# Binding a caspase recruitment domain from Popillia japonica

This site poses a problem of mixed chemistry. Its leucine, isoleucine and phenylalanine side chains lie among acidic and basic ones, so a binder must cover nonpolar surface while accommodating both kinds of charge. The target is a caspase recruitment domain from Popillia japonica, and the binder is a 64-residue design with two helices. Nothing here is measured: every structure and outcome is a computed prediction.

Target sequence: MDIKQVLTLRNLHSNIVHQCNFQMLLPHLMEHCVFSREDYPLCHKNGIHLGDEILFVLPTKGPQAFNHFVRALEETKQQNIADHIMKTLNEF

Starting binder: SRKEEIKFMIKVVIKILIREVKSIVEFIKEVKDNSEENIEYLRRKIKQLIEDIKILRELIEELQ

Predicted starting complex, target first:
Amino acid sequence: MDIKQVLTLRNLHSNIVHQCNFQMLLPHLMEHCVFSREDYPLCHKNGIHLGDEILFVLPTKGPQAFNHFVRALEETKQQNIADHIMKTLNEF
Amino acid sequence: SRKEEIKFMIKVVIKILIREVKSIVEFIKEVKDNSEENIEYLRRKIKQLIEDIKILRELIEELQ
Repeated sequence: MDIKQVLTLRNLHSNIVHQCNFQMLLPHLMEHCVFSREDYPLCHKNGIHLGDEILFVLPTKGPQAFNHFVRALEETKQQNIADHIMKTLNEF
Repeated sequence: SRKEEIKFMIKVVIKILIREVKSIVEFIKEVKDNSEENIEYLRRKIKQLIEDIKILRELIEELQ
């Protein structure tokens, strides 16, 4: 993951954790091969812990992980969060 | 310029680090027990803080 993408997610961490529906997001992240069966224990975390864990591991999930995360937000009708992320990235 | 871009990113990382420390302090104040879940969550927050400090170090080195 590019440093500007990492900093964008770190900068918005609290906003994403509190606004995003991660339970809706997880199946889409797995479908795009961002997460594997080894990441399955994340599905049992609740509330802000799930969001924190996803955001913590996401930078380790390859060079396309950021784009897949944004795409998953768009696919789950969370376009406002996706737009905020892209706006913040573009400010770098 | 590349130098101005790096300086801007350094400012952003510093703000991120301050928020992360505050988040850790608030979590420690509110935690009721030393359950395995609470210890693991704290460990993850500290690891994230350490990674972001490494980012800051790399940006500073790039200015030099």

Each variant is built from and compared with the reference, the best design so far. Substitutions are always in the binder, and target residues are identified as such.

## The second helix

Binder Arg44 forms a salt bridge with target Glu53, and binder Asp52 forms one with target Arg10. What happens with Arg44His and Asp52Gln?

The variant scores far below the starting design. It has no reliable docked position, so its contacts cannot be read. Removing two charge pairs is a plausible cause, though their shares cannot be separated.

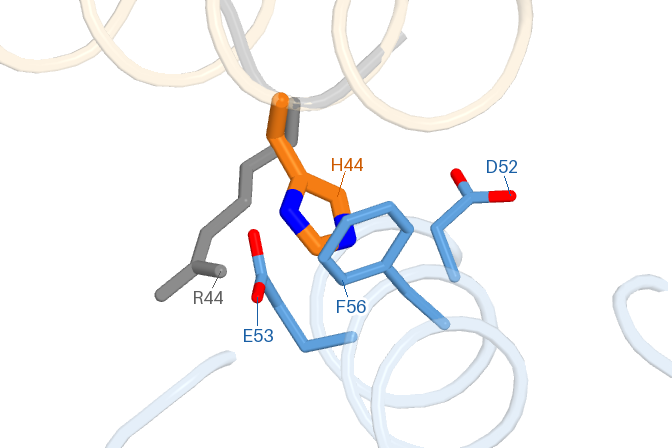
Arg44His, overlaid on the earlier pose near target Asp52, Glu53 and Phe56, with the old side chain gray, the new one orange and target residues blue. Each close-up shows one of several predicted models, with close polar atoms joined by dashes; the discussion ignores those that don't recur across predictions.

How do Arg44Gln and Lys47Arg fare, given that Arg44 pairs with target Glu53 and Lys47 rests on target Phe56?

Predicted binding is essentially unchanged, and the reference stays. Gln44 now lies against Phe56, while Arg47 makes no lasting contact. The salt bridge from position 44 therefore appears dispensable, at least when other packing replaces it.

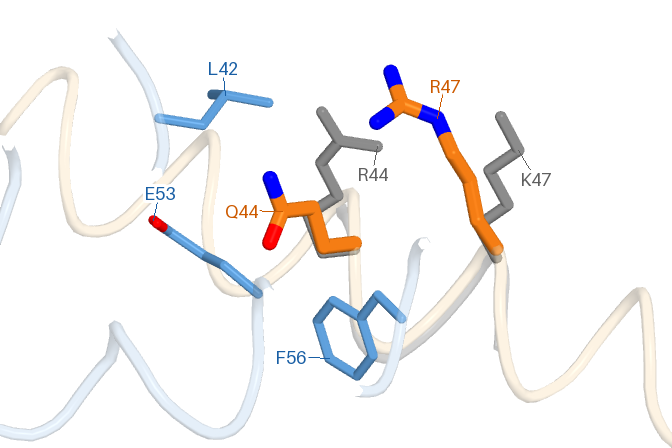
Arg44Gln and Lys47Arg with target Leu42, Glu53 and Phe56.

## The faces toward target Leu7 and Phe92

Binder Val13 sits against target Leu7, and binder Lys45 only grazes target His13 and Asp52. What follows from Val13Met and Lys45Tyr?

The pair is predicted to impair binding severely. Met13 still meets Leu7 and Tyr45 reaches target Phe56, but binder Tyr41, Lys47 and Ile55 each lose a contact. The larger side chains may disturb the overall fit.

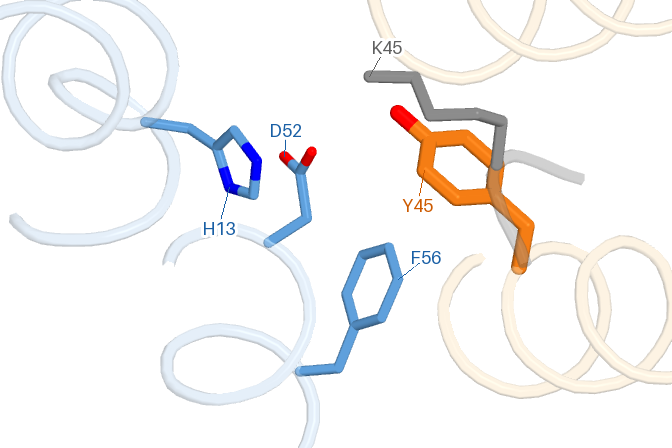
Lys45Tyr with target His13, Asp52 and Phe56.

Binder Phe8 lies on target Phe92, and binder Asp52 pairs with target Arg10. What is the effect of Phe8Arg with Asp52Tyr?

This is expected to be a much weaker binder. Arg8 trades aromatic packing for a hydrogen bond to the backbone of target Glu91, and Tyr52 touches Arg10 without balancing its charge. Binder Glu20 picks up a salt bridge to Arg10, but binder Arg19 also comes near that positive charge. The new polar contacts apparently cannot repay the losses.

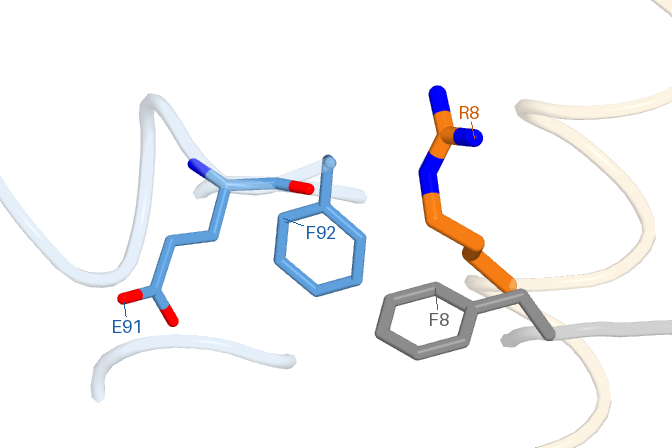
Phe8Arg with target Glu91 and Phe92.

What do Val13Phe and Phe27Ser do, when Val13 touches target Leu7 and Phe27 has no regular target partner?

The variant falls far below the reference in score, and its placement is uncertain. A ring may be too bulky at position 13, or losing Phe27 may weaken the binder's own packing.

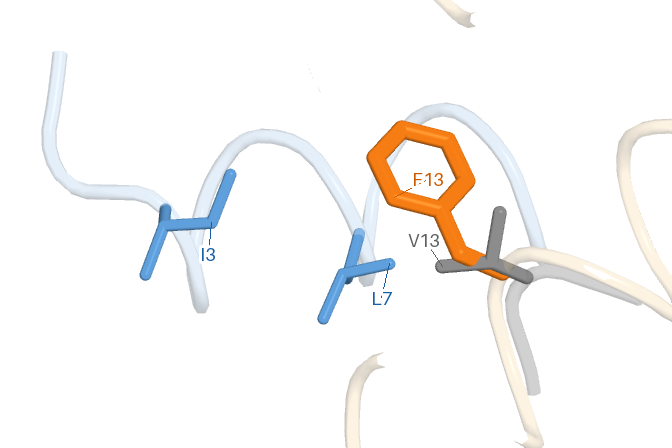
Val13Phe with target Ile3 and Leu7.

Binder Glu5 makes a salt bridge with target Lys4, near the contact between binder Phe8 and target Phe92. How does the design respond to Glu5Tyr and Phe8Pro?

These substitutions are predicted to diminish binding sharply, and no dependable complex emerges. Tyrosine cannot supply the negative charge, and proline, lacking a backbone amide hydrogen, may distort the first helix.

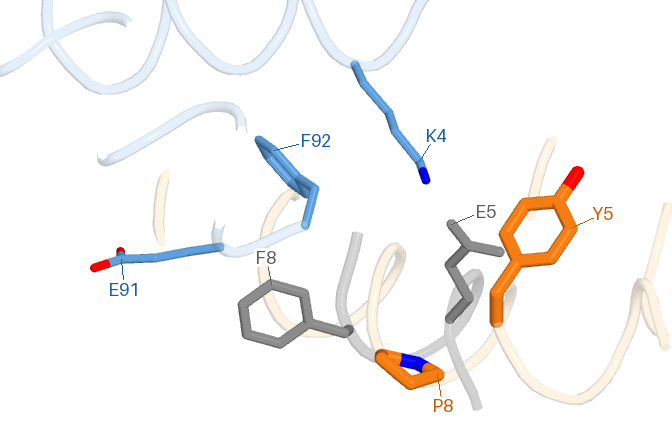
Glu5Tyr and Phe8Pro with target Lys4, Glu91 and Phe92.

Phe8 covers target Phe92, while Tyr41 lies against target His49 and Asp52 and hydrogen-bonds to the latter. Where do Phe8Leu and Tyr41Glu leave the design?

It scores about level with the reference, which is retained. Leu8 keeps the Phe92 contact, suggesting that an aliphatic side chain can serve here. Glu41 still touches His49 but sits near the like charge of target Asp52, and the binder loses its contacts with target Ile3. The contacts do not explain why this costs so little.

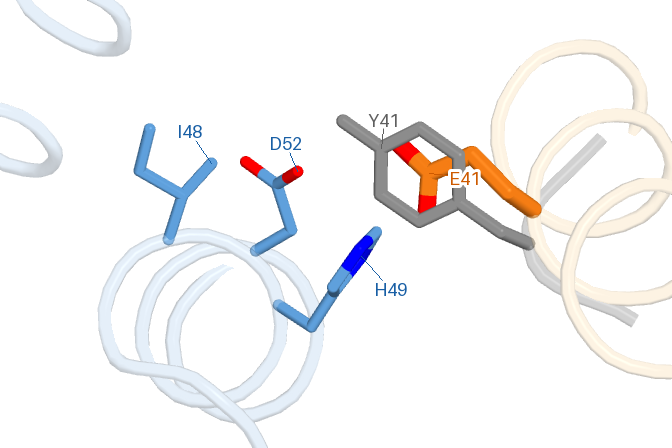
Tyr41Glu with target Ile48, His49 and Asp52.

## Around target Lys4, Asn11 and Phe56

Binder Glu5 pairs with target Lys4, and binder Gln48 touches target Arg10 and Phe56. What comes of Glu5Gln and Gln48Tyr?

The variant is expected to be a weaker binder. Tyr48 keeps both partners, reaches target His13, and hydrogen-bonds to Arg10 and the backbone of target Leu55. However, Gln5 leaves Lys4 for target Phe92, and binder Arg2 ends up near the positive Lys4. Poorer charge matching may outweigh the added contacts.

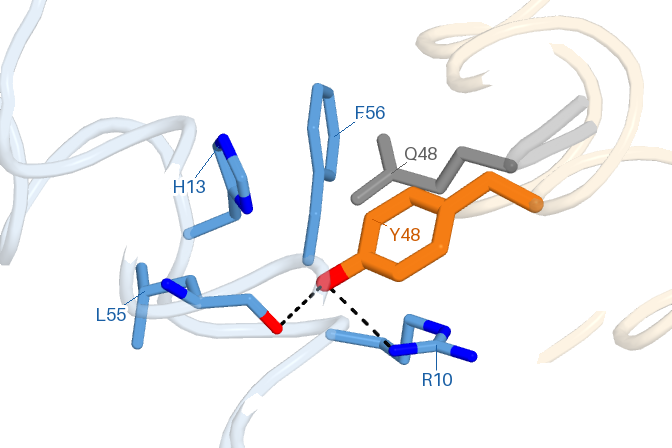
Gln48Tyr with target Arg10, His13, Leu55 and Phe56.

With Glu5 bridging to target Lys4 and Lys47 resting on target Phe56, how do Glu5Tyr and Lys47Glu compare?

Their score is far below that of the reference. Tyr5 only brushes Lys4 and target Phe92, and binder Met9 loses target Leu7, although Glu47 stays on Phe56. The missing Lys4 salt bridge is again a suspect, but the charge reversal at 47 could contribute.

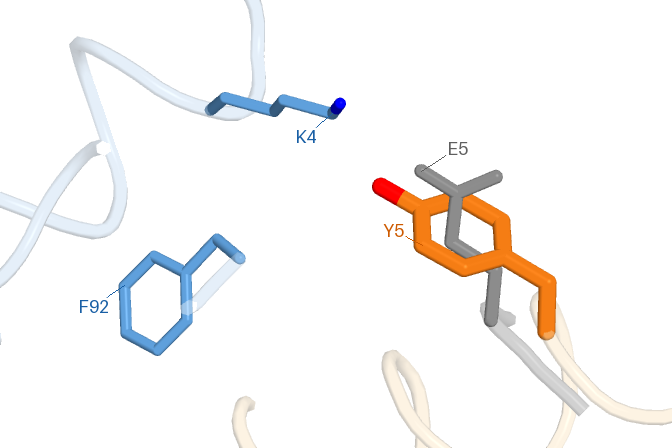
Glu5Tyr with target Lys4 and Phe92.

Binder Arg19 hydrogen-bonds to target Asn11, including its backbone, and binder Tyr41 contacts target His49 and Asp52. What results from Arg19Phe and Tyr41Asn?

The combination is predicted to impair binding. Phe19 finds no stable partner, while Asn41 and binder Glu37 hydrogen-bond to His49. Since position 41 tolerates glutamate, the lost Asn11 bonds are a reasonable, unproven explanation.

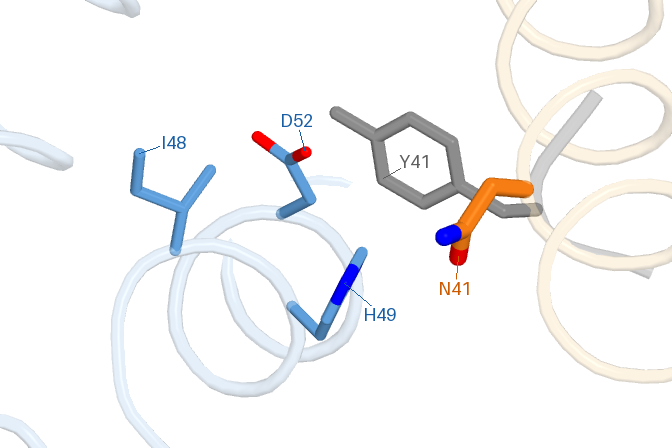
Tyr41Asn with target Ile48, His49 and Asp52.

## The region of target Arg10 and Glu53

Arg44 pairs with target Glu53, and Lys47 lies on target Phe56. What is the outcome of Arg44Ile and Lys47Thr?

The pair is predicted to improve binding and becomes the reference. Ile44 packs against both Glu53 and Phe56, and Thr47 keeps its hold on Phe56. Binder Glu37 gains contact with target His49, while binder Tyr41 loses its hydrogen bond to target Asp52. Compact, branched side chains may cover the aromatic ring better than long, charged ones, though neither substitution is tested alone.

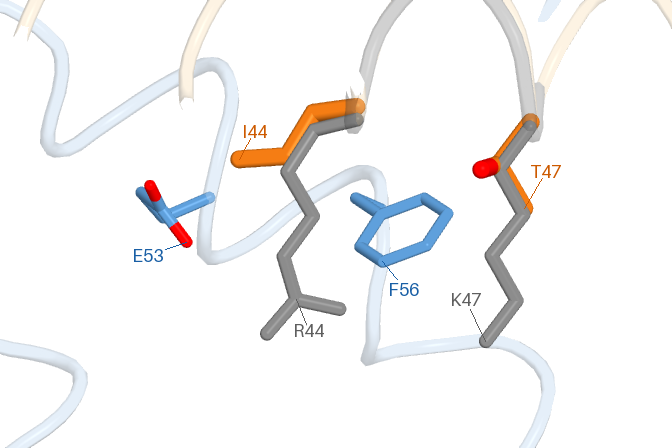
Arg44Ile and Lys47Thr with target Glu53 and Phe56.

In this reference, binder Ile16 touches target Leu7, Arg10 and Asn11, and binder Lys45 forms a salt bridge with target Asp52. How do Ile16Glu and Lys45Glu perform?

A far weaker binder is expected, with no trustworthy binding arrangement. Glu16 would put a charge into a packed position, and Glu45 would face another acid. Either could be responsible.

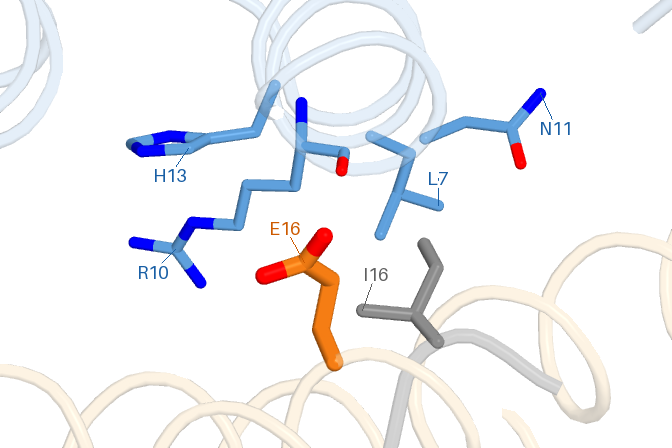
Ile16Glu with target Leu7, Arg10, Asn11 and His13.

Binder Glu40 has no consistent target contact, whereas binder Asp52 pairs with target Arg10. What happens with Glu40Trp and Asp52Trp?

The variant scores far below the reference and cannot be placed with confidence. Losing the Arg10 salt bridge is a likely contributor, and two large rings may also be hard to fit.

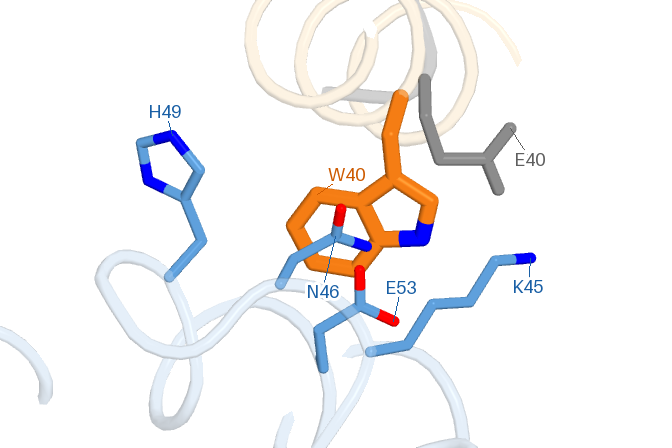
Glu40Trp, overlaid on the earlier pose near target Lys45, Asn46, His49 and Glu53.

What about Glu40Arg and Gln48Met, where Glu40 lacks a target partner and Gln48 now touches only target Phe56?

Together they are predicted to boost binding, and both are carried forward into a new reference. Arg40 forms a salt bridge with target Glu53. Met48 lies against target Arg10, His13 and Phe56, and its backbone hydrogen-bonds to Arg10, which also gains a salt bridge from binder Glu51. Renewed pairing with Glu53 and flexible nonpolar packing may both help.

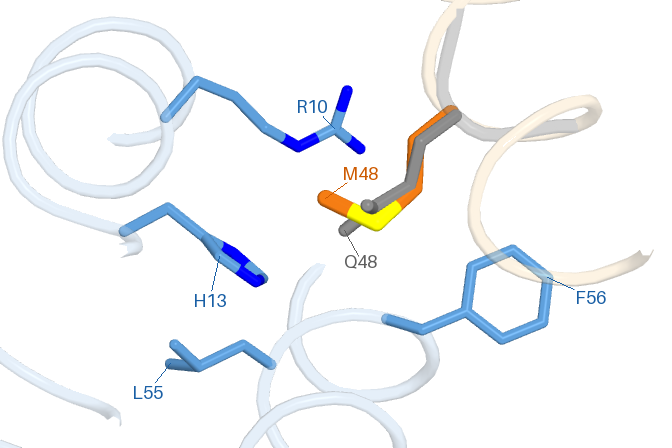
Gln48Met with target Arg10, His13, Leu55 and Phe56.

Phe8 still rests on target Phe92, and binder Asp52 still pairs with target Arg10. What is the effect of Phe8Arg with Asp52Thr?

This variant scores below the reference. Arg8 makes no persistent contact, and Thr52 offers Arg10 a hydrogen bond without a countercharge. Binder Glu20 gains a salt bridge to Arg10 and binder Ile16 gains contact with target Leu7, but these seem insufficient to replace what is lost.

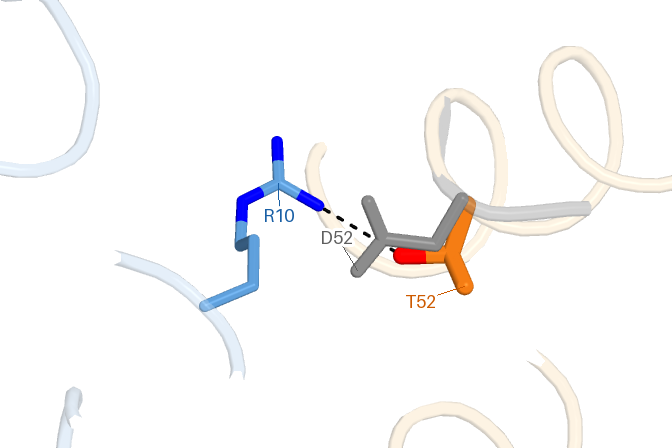
Asp52Thr with target Arg10.

## Toward target His49 and Ile3

Binder Tyr41 lies against target His49 and Asp52, while binder Leu63 makes no regular target contact. How do Tyr41Phe and Leu63Tyr fare?

Predicted binding hardly moves, so neither is kept. Phe41 retains both contacts, and Tyr63 likewise has no steady partner. The Tyr41 hydroxyl, which no longer bonds to target Asp52, appears unnecessary.

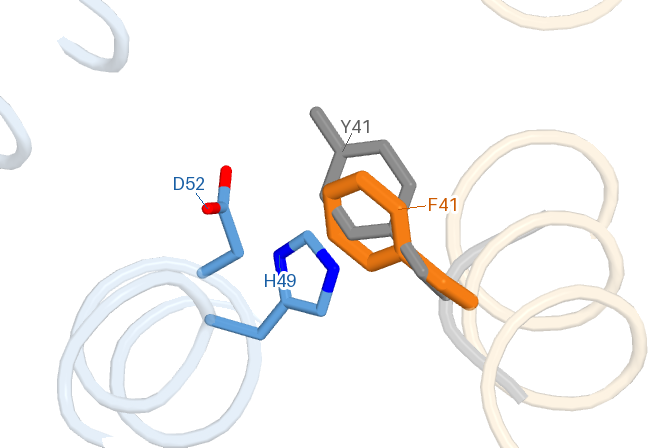
Tyr41Phe with target His49 and Asp52.

Binder Asn38 has no stable target partner, and binder Ile55 packs against target Ile3 and Leu7. What follows from Asn38Ile and Ile55Lys?

The substitutions are predicted to diminish binding. Ile38 reaches target Asn46, while Lys55 keeps Ile3 and exchanges Leu7 for target Val6. Binder Glu5 also loses its packing against target Lys4. A charged side chain probably suits this hydrophobic patch less well than isoleucine.

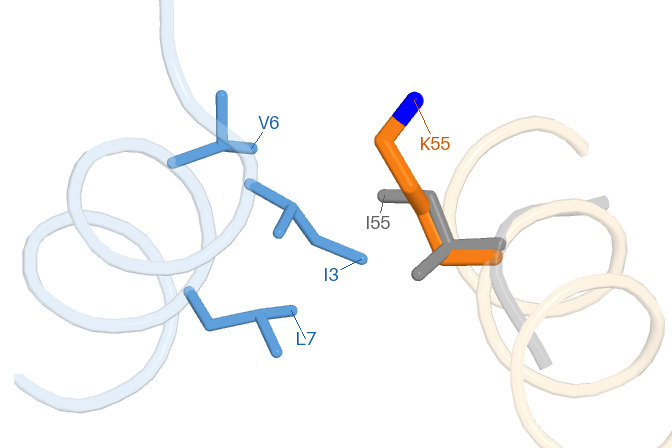
Ile55Lys with target Ile3, Val6 and Leu7.

Tyr41 contacts target His49 and Asp52, and binder Lys45 here only skims target His13 and Asp52. What do Tyr41Phe and Lys45His do?

The variant scores about the same as the reference, which stays in place. Phe41 preserves the ring's contacts, and His45 packs against His13 and hydrogen-bonds to target Asp52. These added contacts bring no clear predicted gain.

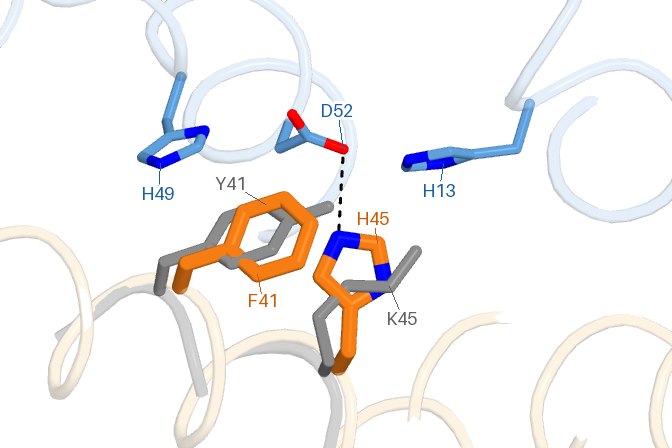
Tyr41Phe and Lys45His with target His13, His49 and Asp52.

## What the target asks of a binder

The best design carries Glu40Arg, Arg44Ile, Lys47Thr and Gln48Met. It scores above the starting design and has a confidently predicted interface.

Final binder: SRKEEIKFMIKVVIKILIREVKSIVEFIKEVKDNSEENIRYLRIKITMLIEDIKILRELIEELQ

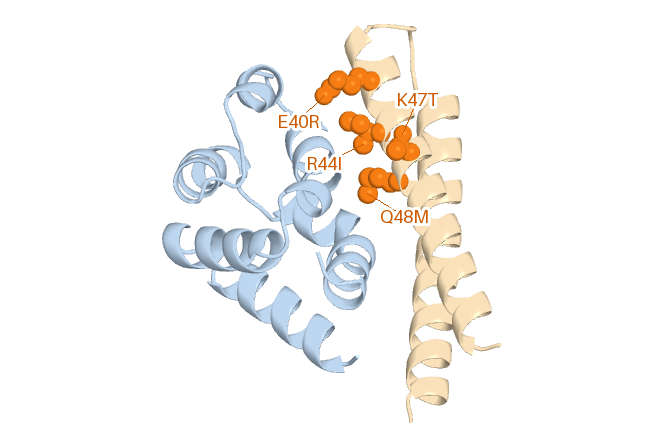
The final complex, with the target pale blue, the binder pale orange and the side chains that differ from the start shown as orange spheres.

The predictions favor nonpolar cover for the target's hydrophobic residues. Binder Phe8, Met9 and Val12 meet target Phe92, with leucine tolerated at 8. Binder Met9, Val13 and Ile55 cover target Leu7, and binder Ile55 and Leu59 cover target Ile3. Around target Phe56, the favored set is the uncharged Ile44, Thr47 and Met48.

They also favor matched charges: binder Glu5 for target Lys4, binder Glu51 and Asp52 for target Arg10, and binder Arg40 for target Glu53. Binder Ile16 packs against target Arg10 and Asn11, and binder Arg19 supplies hydrogen bonds to Asn11. Position 41 is more permissive, accepting phenylalanine readily.

Because substitutions come in pairs, individual effects remain inferences. With that limit, the predictions argue against removing the acids at binder positions 5 and 52, placing charges at 8, 16 or 55, enlarging Val13, putting tyrosine or glutamate at 45, or introducing proline into the first helix.